The target is a DUF1573 domain-containing protein from Gimesia.

Target sequence (possibly a single domain): MVTSLDDADSETPHGGILTQILVSNHSSSLVRVVGFSARCSCIERLFDLPRVLAPGDEVALEVKIYLPLPEGGAPAIVFVEEGQTVWKRKVYFIQ

Starting nanobody, numbered sequentially along the chain: QVQLVESGGGLVQAGGSLRLSCAASERTDFIEVMGWFRQAPGKEREFVAAISLEDGSTDYADSVKGRFTISRDNNKNTISLQMNSLKPEDTAVYYCAAGYVDYATRYRSDYVHWGQGTQVTVSS

Computed backbone of the complex, before any changes:
């Protein structure tokens, strides 16, 4: 199982903010982060795919956030494969 | 489970044309990108073309720009590769691929699902 964190806070100093999405594998099987989709240019992927997580592993997926964010925040989707199934996990970045 | 099946390969004379198709099985609503790679004997699999299923944007390897066109059929889970002005150097097994990034990526590691390949042979 994969858990995403909302870690956006009001730090707005400059052009871009380096932050990360923590993905934890709480299941008993191997999972892979296989995709990432952001619907705005305000989120830049800084990590390679795929990322493999053994049971109990945690990985930090680095992204860069360009302010301002859309009102209500900016969503991104992390795609996670477990066995033969791909799951979507939404992450929101808010100011 | 996503399954990709290529078709349309064959033998063609130099200067000729072929159209490859790739049909994706059901459950393609999560796929964000599809593309074509090719592998000639003794060489590594190389990028040919990709299309984003999110916004329709495309990218092409320099060696095929202007000759090949990738497209998506709106009413099917199918992409096509129109290959014109074929050269003997285009001879390869062509593979359809699919992944979960929202742009027309040329990086092989961004693709998760792969077809079995279809042979294209261009004779002089």
């Amino acid at each position: 199982m994969v858990t995403s964190l909302d870690d956006a806070d009001s730090e707005t100093p400059h052009g871009g903010i380096l932050t990360q999405i923590l993905v934890s594998n709480h299941s008993s099987s191997l999972v892979r982060v296989v995709g990432f989709s952001a619907r705005c240019s305000c989120i830049e992927r800084l990590f390679d795919l795929p990322r493999v997580l053994a049971p109990g592993d945690e990985v930090a997926l680095e992204v860069k956030i360009y302010l301002p964010l859309p009102e209500g925040g900016a969503p991104a989707i992390v795609f996670v494969e477990e066995g033969q199934t791909v799951w979507k996990r939404k992450v929101y970045f808010i100011q | 489970q996503v399954q990709l099946v290529e078709s349309g390969g064959g033998l063609v004379q130099a200067g000729g044309s072929l159209r490859l198709s790739c049909a994706a099985s059901e459950r393609t609503d999560f796929i964000e990108v599809m593309g074509w790679f090719r592998q000639a004997p003794g060489k590594e699999r190389e990028f040919v073309a990709a299309i984003s299923l999110e916004d329709g944007s495309t990218d092409y390897a320099d060696s095929v720009k202007g000759r090949f066109t990738i497209s998506r059929d709106n009413n099917k889970n199918t992409i096509s590769l129109q290959m014109n002005s074929l050269k003997p150097e285009d001879t390869a097994v062509y593979y359809c691929a699919a992944g979960y990034v929202d742009y027309a990526t040329r990086y092989r590691s961004d693709y998760v699902h792969w077809g079995q390949g279809t042979q294209v042979t261009v004779s002089s």

All structures and binding effects described here are computed, not measured.

## Variant 1: V101A

Binder V101, in CDR3, only grazes target G35, F36 and L49. V101A is likely a large setback. No reliable pose emerges, and the starting design stays. Valine's light contacts do not explain the loss, but its branched side chain may help shape the loop.

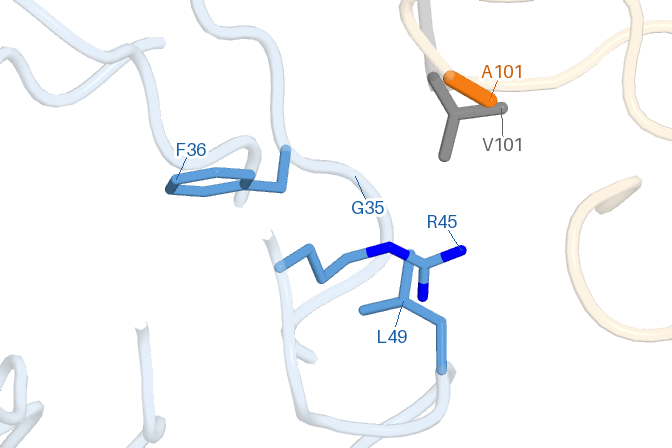
V101A overlaid on the earlier pose near target G35, F36, R45 and L49, with the old side chain gray, the new one orange and target residues blue. Here and below, any dashes link polar atoms that lie close in one sampled model; the text follows the consensus of the predictions, so the two can differ.

## Variant 2: S109Y

Binder S109, in CDR3, hydrogen-bonds to the backbone of target L49. Grafting S109Y onto the best design so far is predicted to loosen its grip greatly. The variant cannot be placed with confidence and is dropped. A bulky ring may not fit where serine's small hydroxyl reaches the target's main chain.

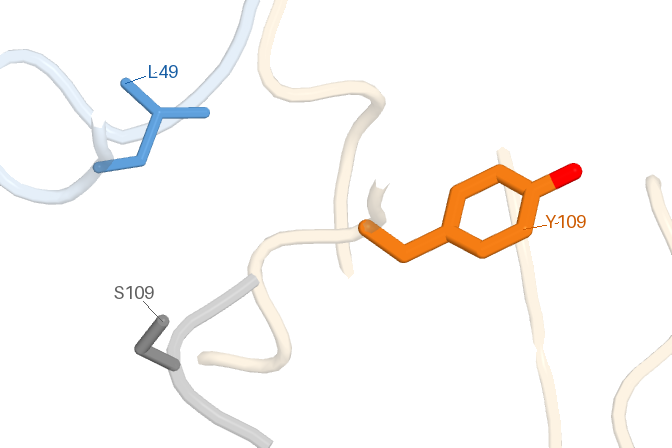
S109Y overlaid on the earlier pose near target L49.

## Variant 3: E32D+D110N

Binder E32, in CDR1, forms a salt bridge with target R39 and rests against F79. Binder D110, in CDR3, forms a salt bridge with target R45. E32D+D110N has much lower predicted affinity than the best design so far. It lacks a dependable pose and is discarded. Aspartate shortens the reach toward F79, while asparagine removes the charge facing R45, and either could be responsible.

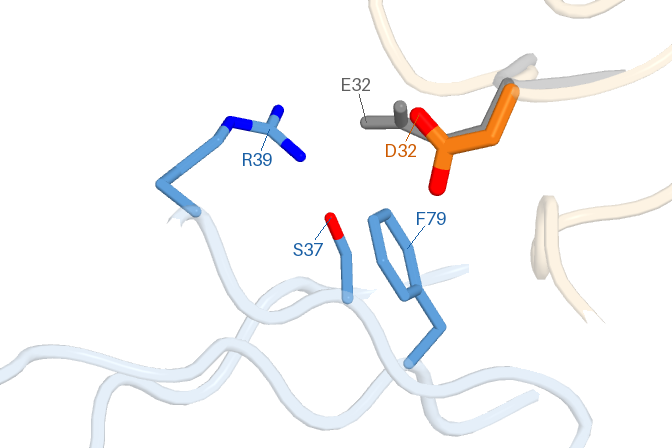
E32D overlaid on the earlier pose near target S37, R39 and F79.

## Variant 4: V101Q

Binder V101 still brushes target G35, F36 and L49. V101Q is likely a major setback. Its binding geometry is uncertain, so valine stays. Since both a smaller residue and a longer, polar one fare badly, the loop may need valine's compact, branched shape.

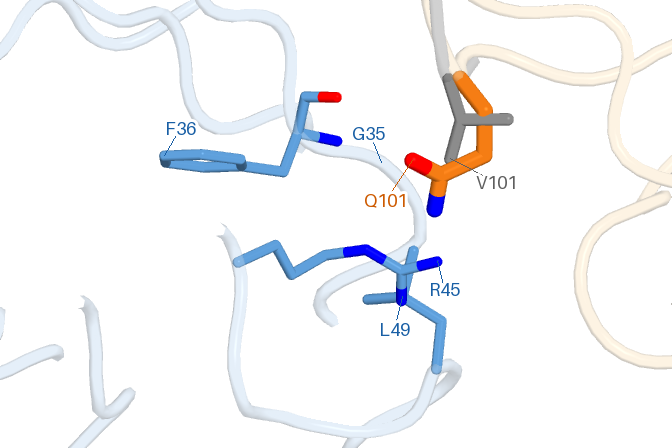
V101Q overlaid on the earlier pose near target G35, F36, R45 and L49.

## Variant 5: E32Q

Binder E32 pairs with target R39 and lies against F79. Grafting E32Q onto the best design so far improves its predicted grip, and the mutation is kept. Q32 retains the F79 contact but gives up the salt bridge, and binder D102 also loses its salt bridge to R39. Glutamine has glutamate's length without its charge, which may be easier to accommodate beside an aromatic ring.

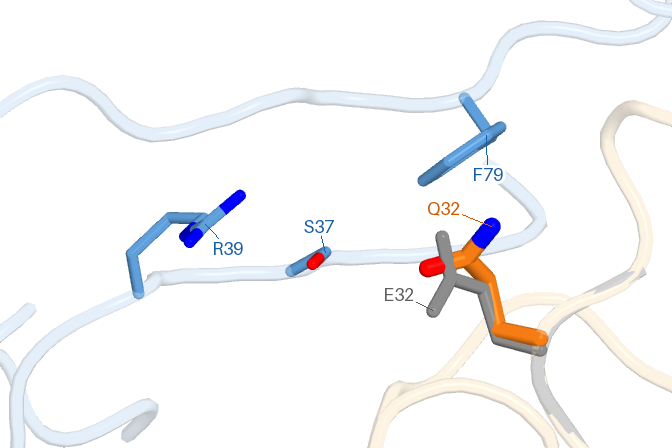
E32Q with target S37, R39 and F79.

## Variant 6: Q32Y

Binder Q32 sits against target F79. Q32Y has far lower predicted affinity than the best design so far. No trustworthy pose is found, and glutamine remains. Although tyrosine can stack with phenylalanine, this spot may have room only for a slimmer, flexible side chain.

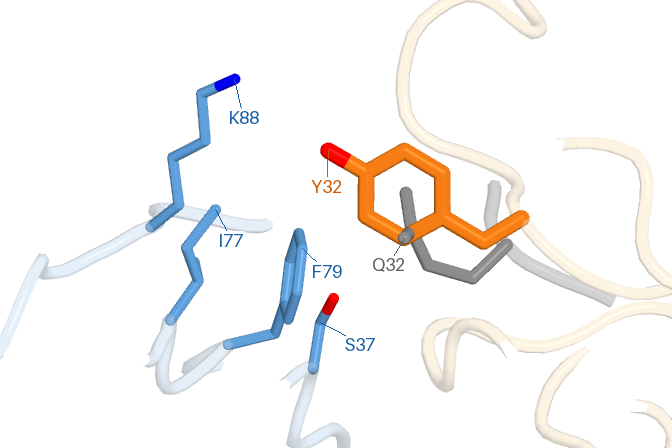
Q32Y with target S37, I77, F79 and K88.

## Variant 7: F30L

Binder F30, in CDR1, leans on target K88. F30L is likely an improvement and is carried forward. L30 touches both V86 and K88, and binder E54 gains a salt bridge to target R39. Leucine may fit the valine and the hydrocarbon stem of the lysine better than a flat ring does.

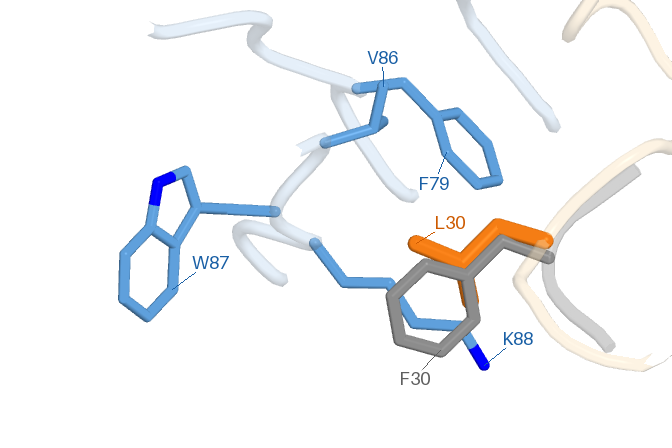
F30L with target F79, V86, W87 and K88.

## Variant 8: S109N+D110Y

Binder S109 now only skims target L49 and P50, while binder D110 keeps its salt bridge to R45. Grafting S109N+D110Y onto the best design so far is expected to weaken its hold sharply. The pose is unreliable, and neither mutation is retained. Losing the charge opposite R45 is a plausible cause, as is added bulk at either position.

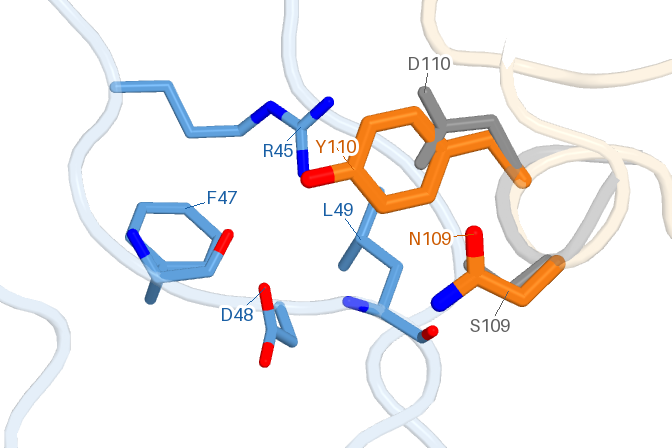
S109N+D110Y overlaid on the earlier pose near target R45, F47, D48 and L49.

## Variant 9: E54I+D102S

Binder E54, in CDR2, forms a salt bridge with target R39. Binder D102, in CDR3, packs against target S37 and hydrogen-bonds to it and to the A38 backbone. E54I+D102S has higher predicted affinity and becomes the best design so far.

I54 makes no consistent target contact, while S102 keeps the S37 packing and the A38 bond. Binder Q32 now hydrogen-bonds to S37, and binder S109 regains its bond to the L49 backbone. Removing acidic groups may lower the cost of shedding water here, though the gain cannot be assigned to either mutation.

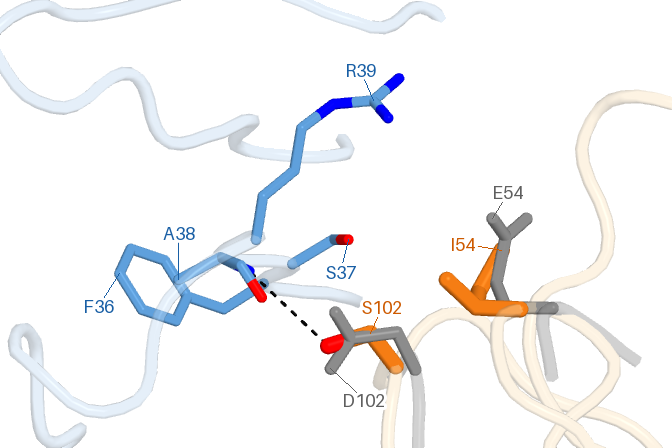
E54I+D102S with target F36, S37, A38 and R39.

## Variant 10: S102N+D110L

Binder S102 contacts target S37 and hydrogen-bonds to the A38 backbone, and binder D110 pairs with target R45. S102N+D110L is likely a severe setback. It yields no convincing pose and is set aside. Leucine cannot complement the charge of R45, but asparagine could also disturb the fit at A38.

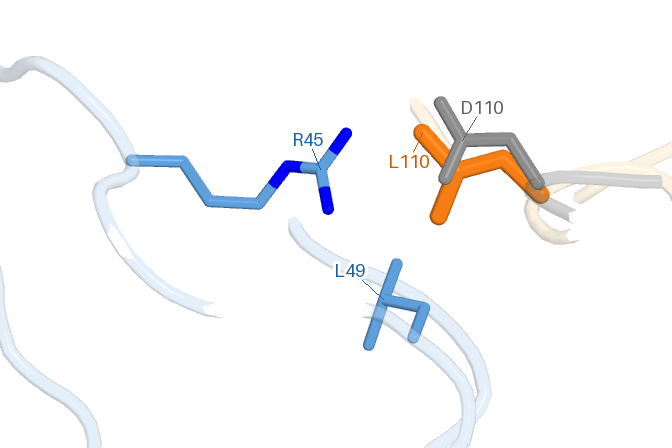
D110L overlaid on the earlier pose near target R45 and L49.

## Variant 11: Y100A

Binder Y100, in CDR3, lies across target V34, F79 and V86, and its backbone hydrogen-bonds to that of F36. Grafting Y100A onto the best design so far greatly loosens its predicted grip. With no dependable pose for the variant, tyrosine stays. Alanine could still make the backbone bond, so the loss probably reflects the missing ring over this hydrophobic patch.

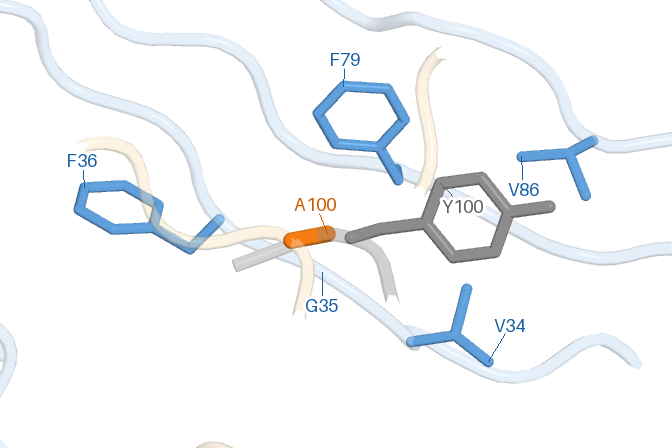
Y100A with target V34, G35, F36, F79 and V86.

## Variant 12: R27E

Binder R27, in CDR1, makes only marginal contact with target V86. R27E has predicted affinity similar to the best design so far and is not adopted. E27 has no lasting contact with the target. Tolerance of a charge reversal suggests that this position faces mostly solvent.

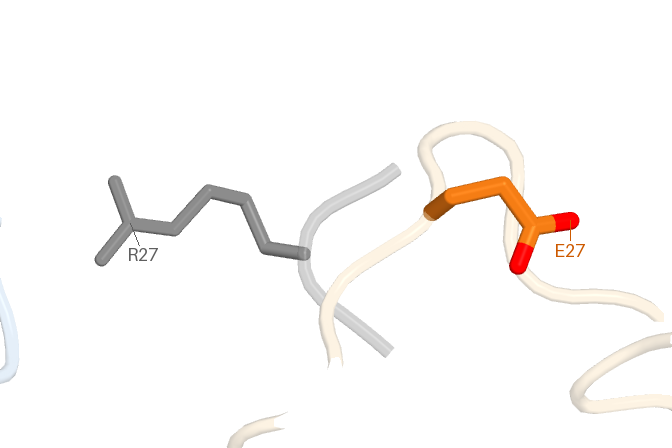
R27E with the old binder overlaid on the new pose and no target residue near enough to draw.

## Variant 13: Y103T

Binder Y103, in CDR3, hydrogen-bonds to target R45. Y103T is likely an improvement and joins the best design so far. T103 makes no persistent target contact, so the contacts do not explain the gain. An exposed hydrogen bond may be worth little, and threonine may suit the loop's conformation better.

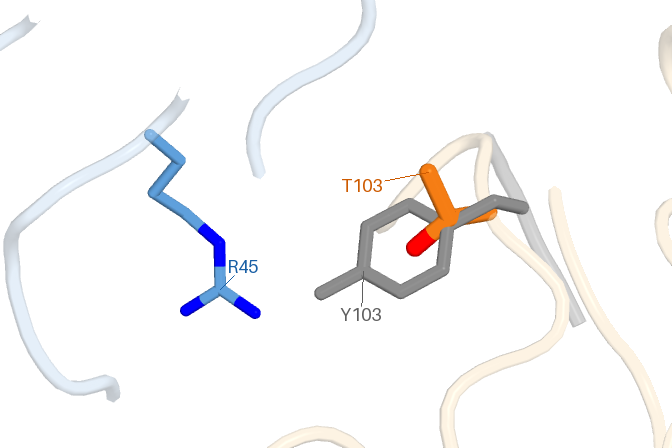
Y103T with target R45.

## Variant 14: Y100L+S109D

Binder Y100 covers target V34, F79 and V86 and pairs with the F36 backbone, while binder S109 bonds to the target L49 backbone. Grafting Y100L+S109D onto the best design so far is predicted to weaken its grip substantially. No clear pose results, and both mutations are dropped. Leucine may cover too little of the patch, or aspartate may be a poor partner for the L49 backbone.

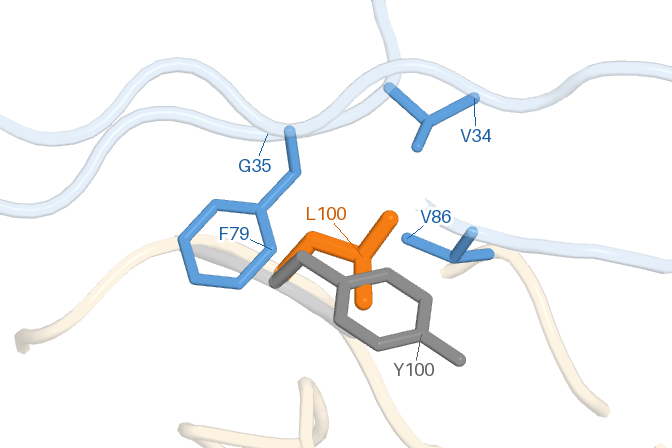
Y100L overlaid on the earlier pose near target V34, G35, F79 and V86.

## Variant 15: V112L

Binder V112, in CDR3, rests on target V34. V112L has about the same predicted affinity as the best design so far, so valine is retained. L112 also touches V34. Either aliphatic side chain seems adequate, and the extra carbon finds no new partner.

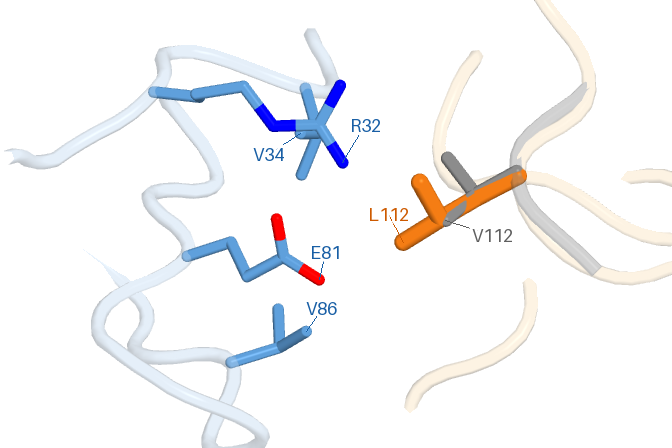
V112L with target R32, V34, E81 and V86.

## Variant 16: D110M+V112D

Binder D110 forms a salt bridge with target R45, and binder V112 contacts target V34. D110M+V112D is likely a large setback and is not kept. The nanobody adopts a different pose, with M110 against target V34 and F79, and D112 paired with target R39. Swapping the charged and hydrophobic roles of these positions probably spoils their match to the original site.

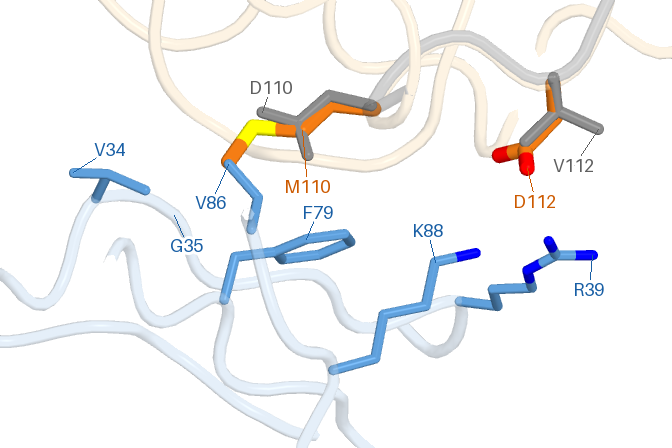
D110M+V112D with the old binder overlaid on the new pose, showing target V34, G35, R39, F79, V86 and K88.

## Final design and target preferences

The best design overall is variant 13, carrying F30L+E32Q+E54I+D102S+Y103T. It has a confidently modelled interface and much higher predicted affinity than the starting nanobody.

Final sequence: QVQLVESGGGLVQAGGSLRLSCAASERTDLIQVMGWFRQAPGKEREFVAAISLIDGSTDYADSVKGRFTISRDNNKNTISLQMNSLKPEDTAVYYCAAGYVSTATRYRSDYVHWGQGTQVTVSS

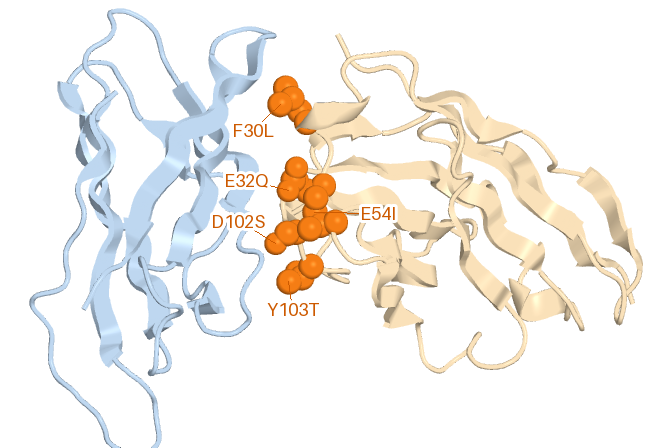
The final complex, with the target pale blue, the binder pale orange and side chains that differ from the start as orange spheres.

The predictions favor a hydrophobic core with binder Y100 spread over target V34, F79 and V86, valine or leucine at binder position 112 against V34, and valine at 101. In CDR1 they favor leucine at 30 against target K88, and glutamine at 32, which rests on target F79 and hydrogen-bonds to S37. Framework Q1 adds a hydrogen bond to target Q84.

Small polar residues appear to suit the target's exposed backbone. In the final model, binder S102 bonds to the main chain of target F36 and A38, and binder S109 to that of L49.

The predictions treat the interface arginines differently. Target R39 needs no acidic partner, and neutral residues at binder positions 32, 54 and 102 are favored, with I54 resting against it in the final model. Target R45 can do without binder Y103 but appears to want D110. Every variant replacing that aspartate fares much worse, although each also carries another mutation.

The predictions argue against shrinking binder Y100, replacing V101 with alanine or glutamine, placing tyrosine at 32 or 109 and, less certainly, removing the charge at 110.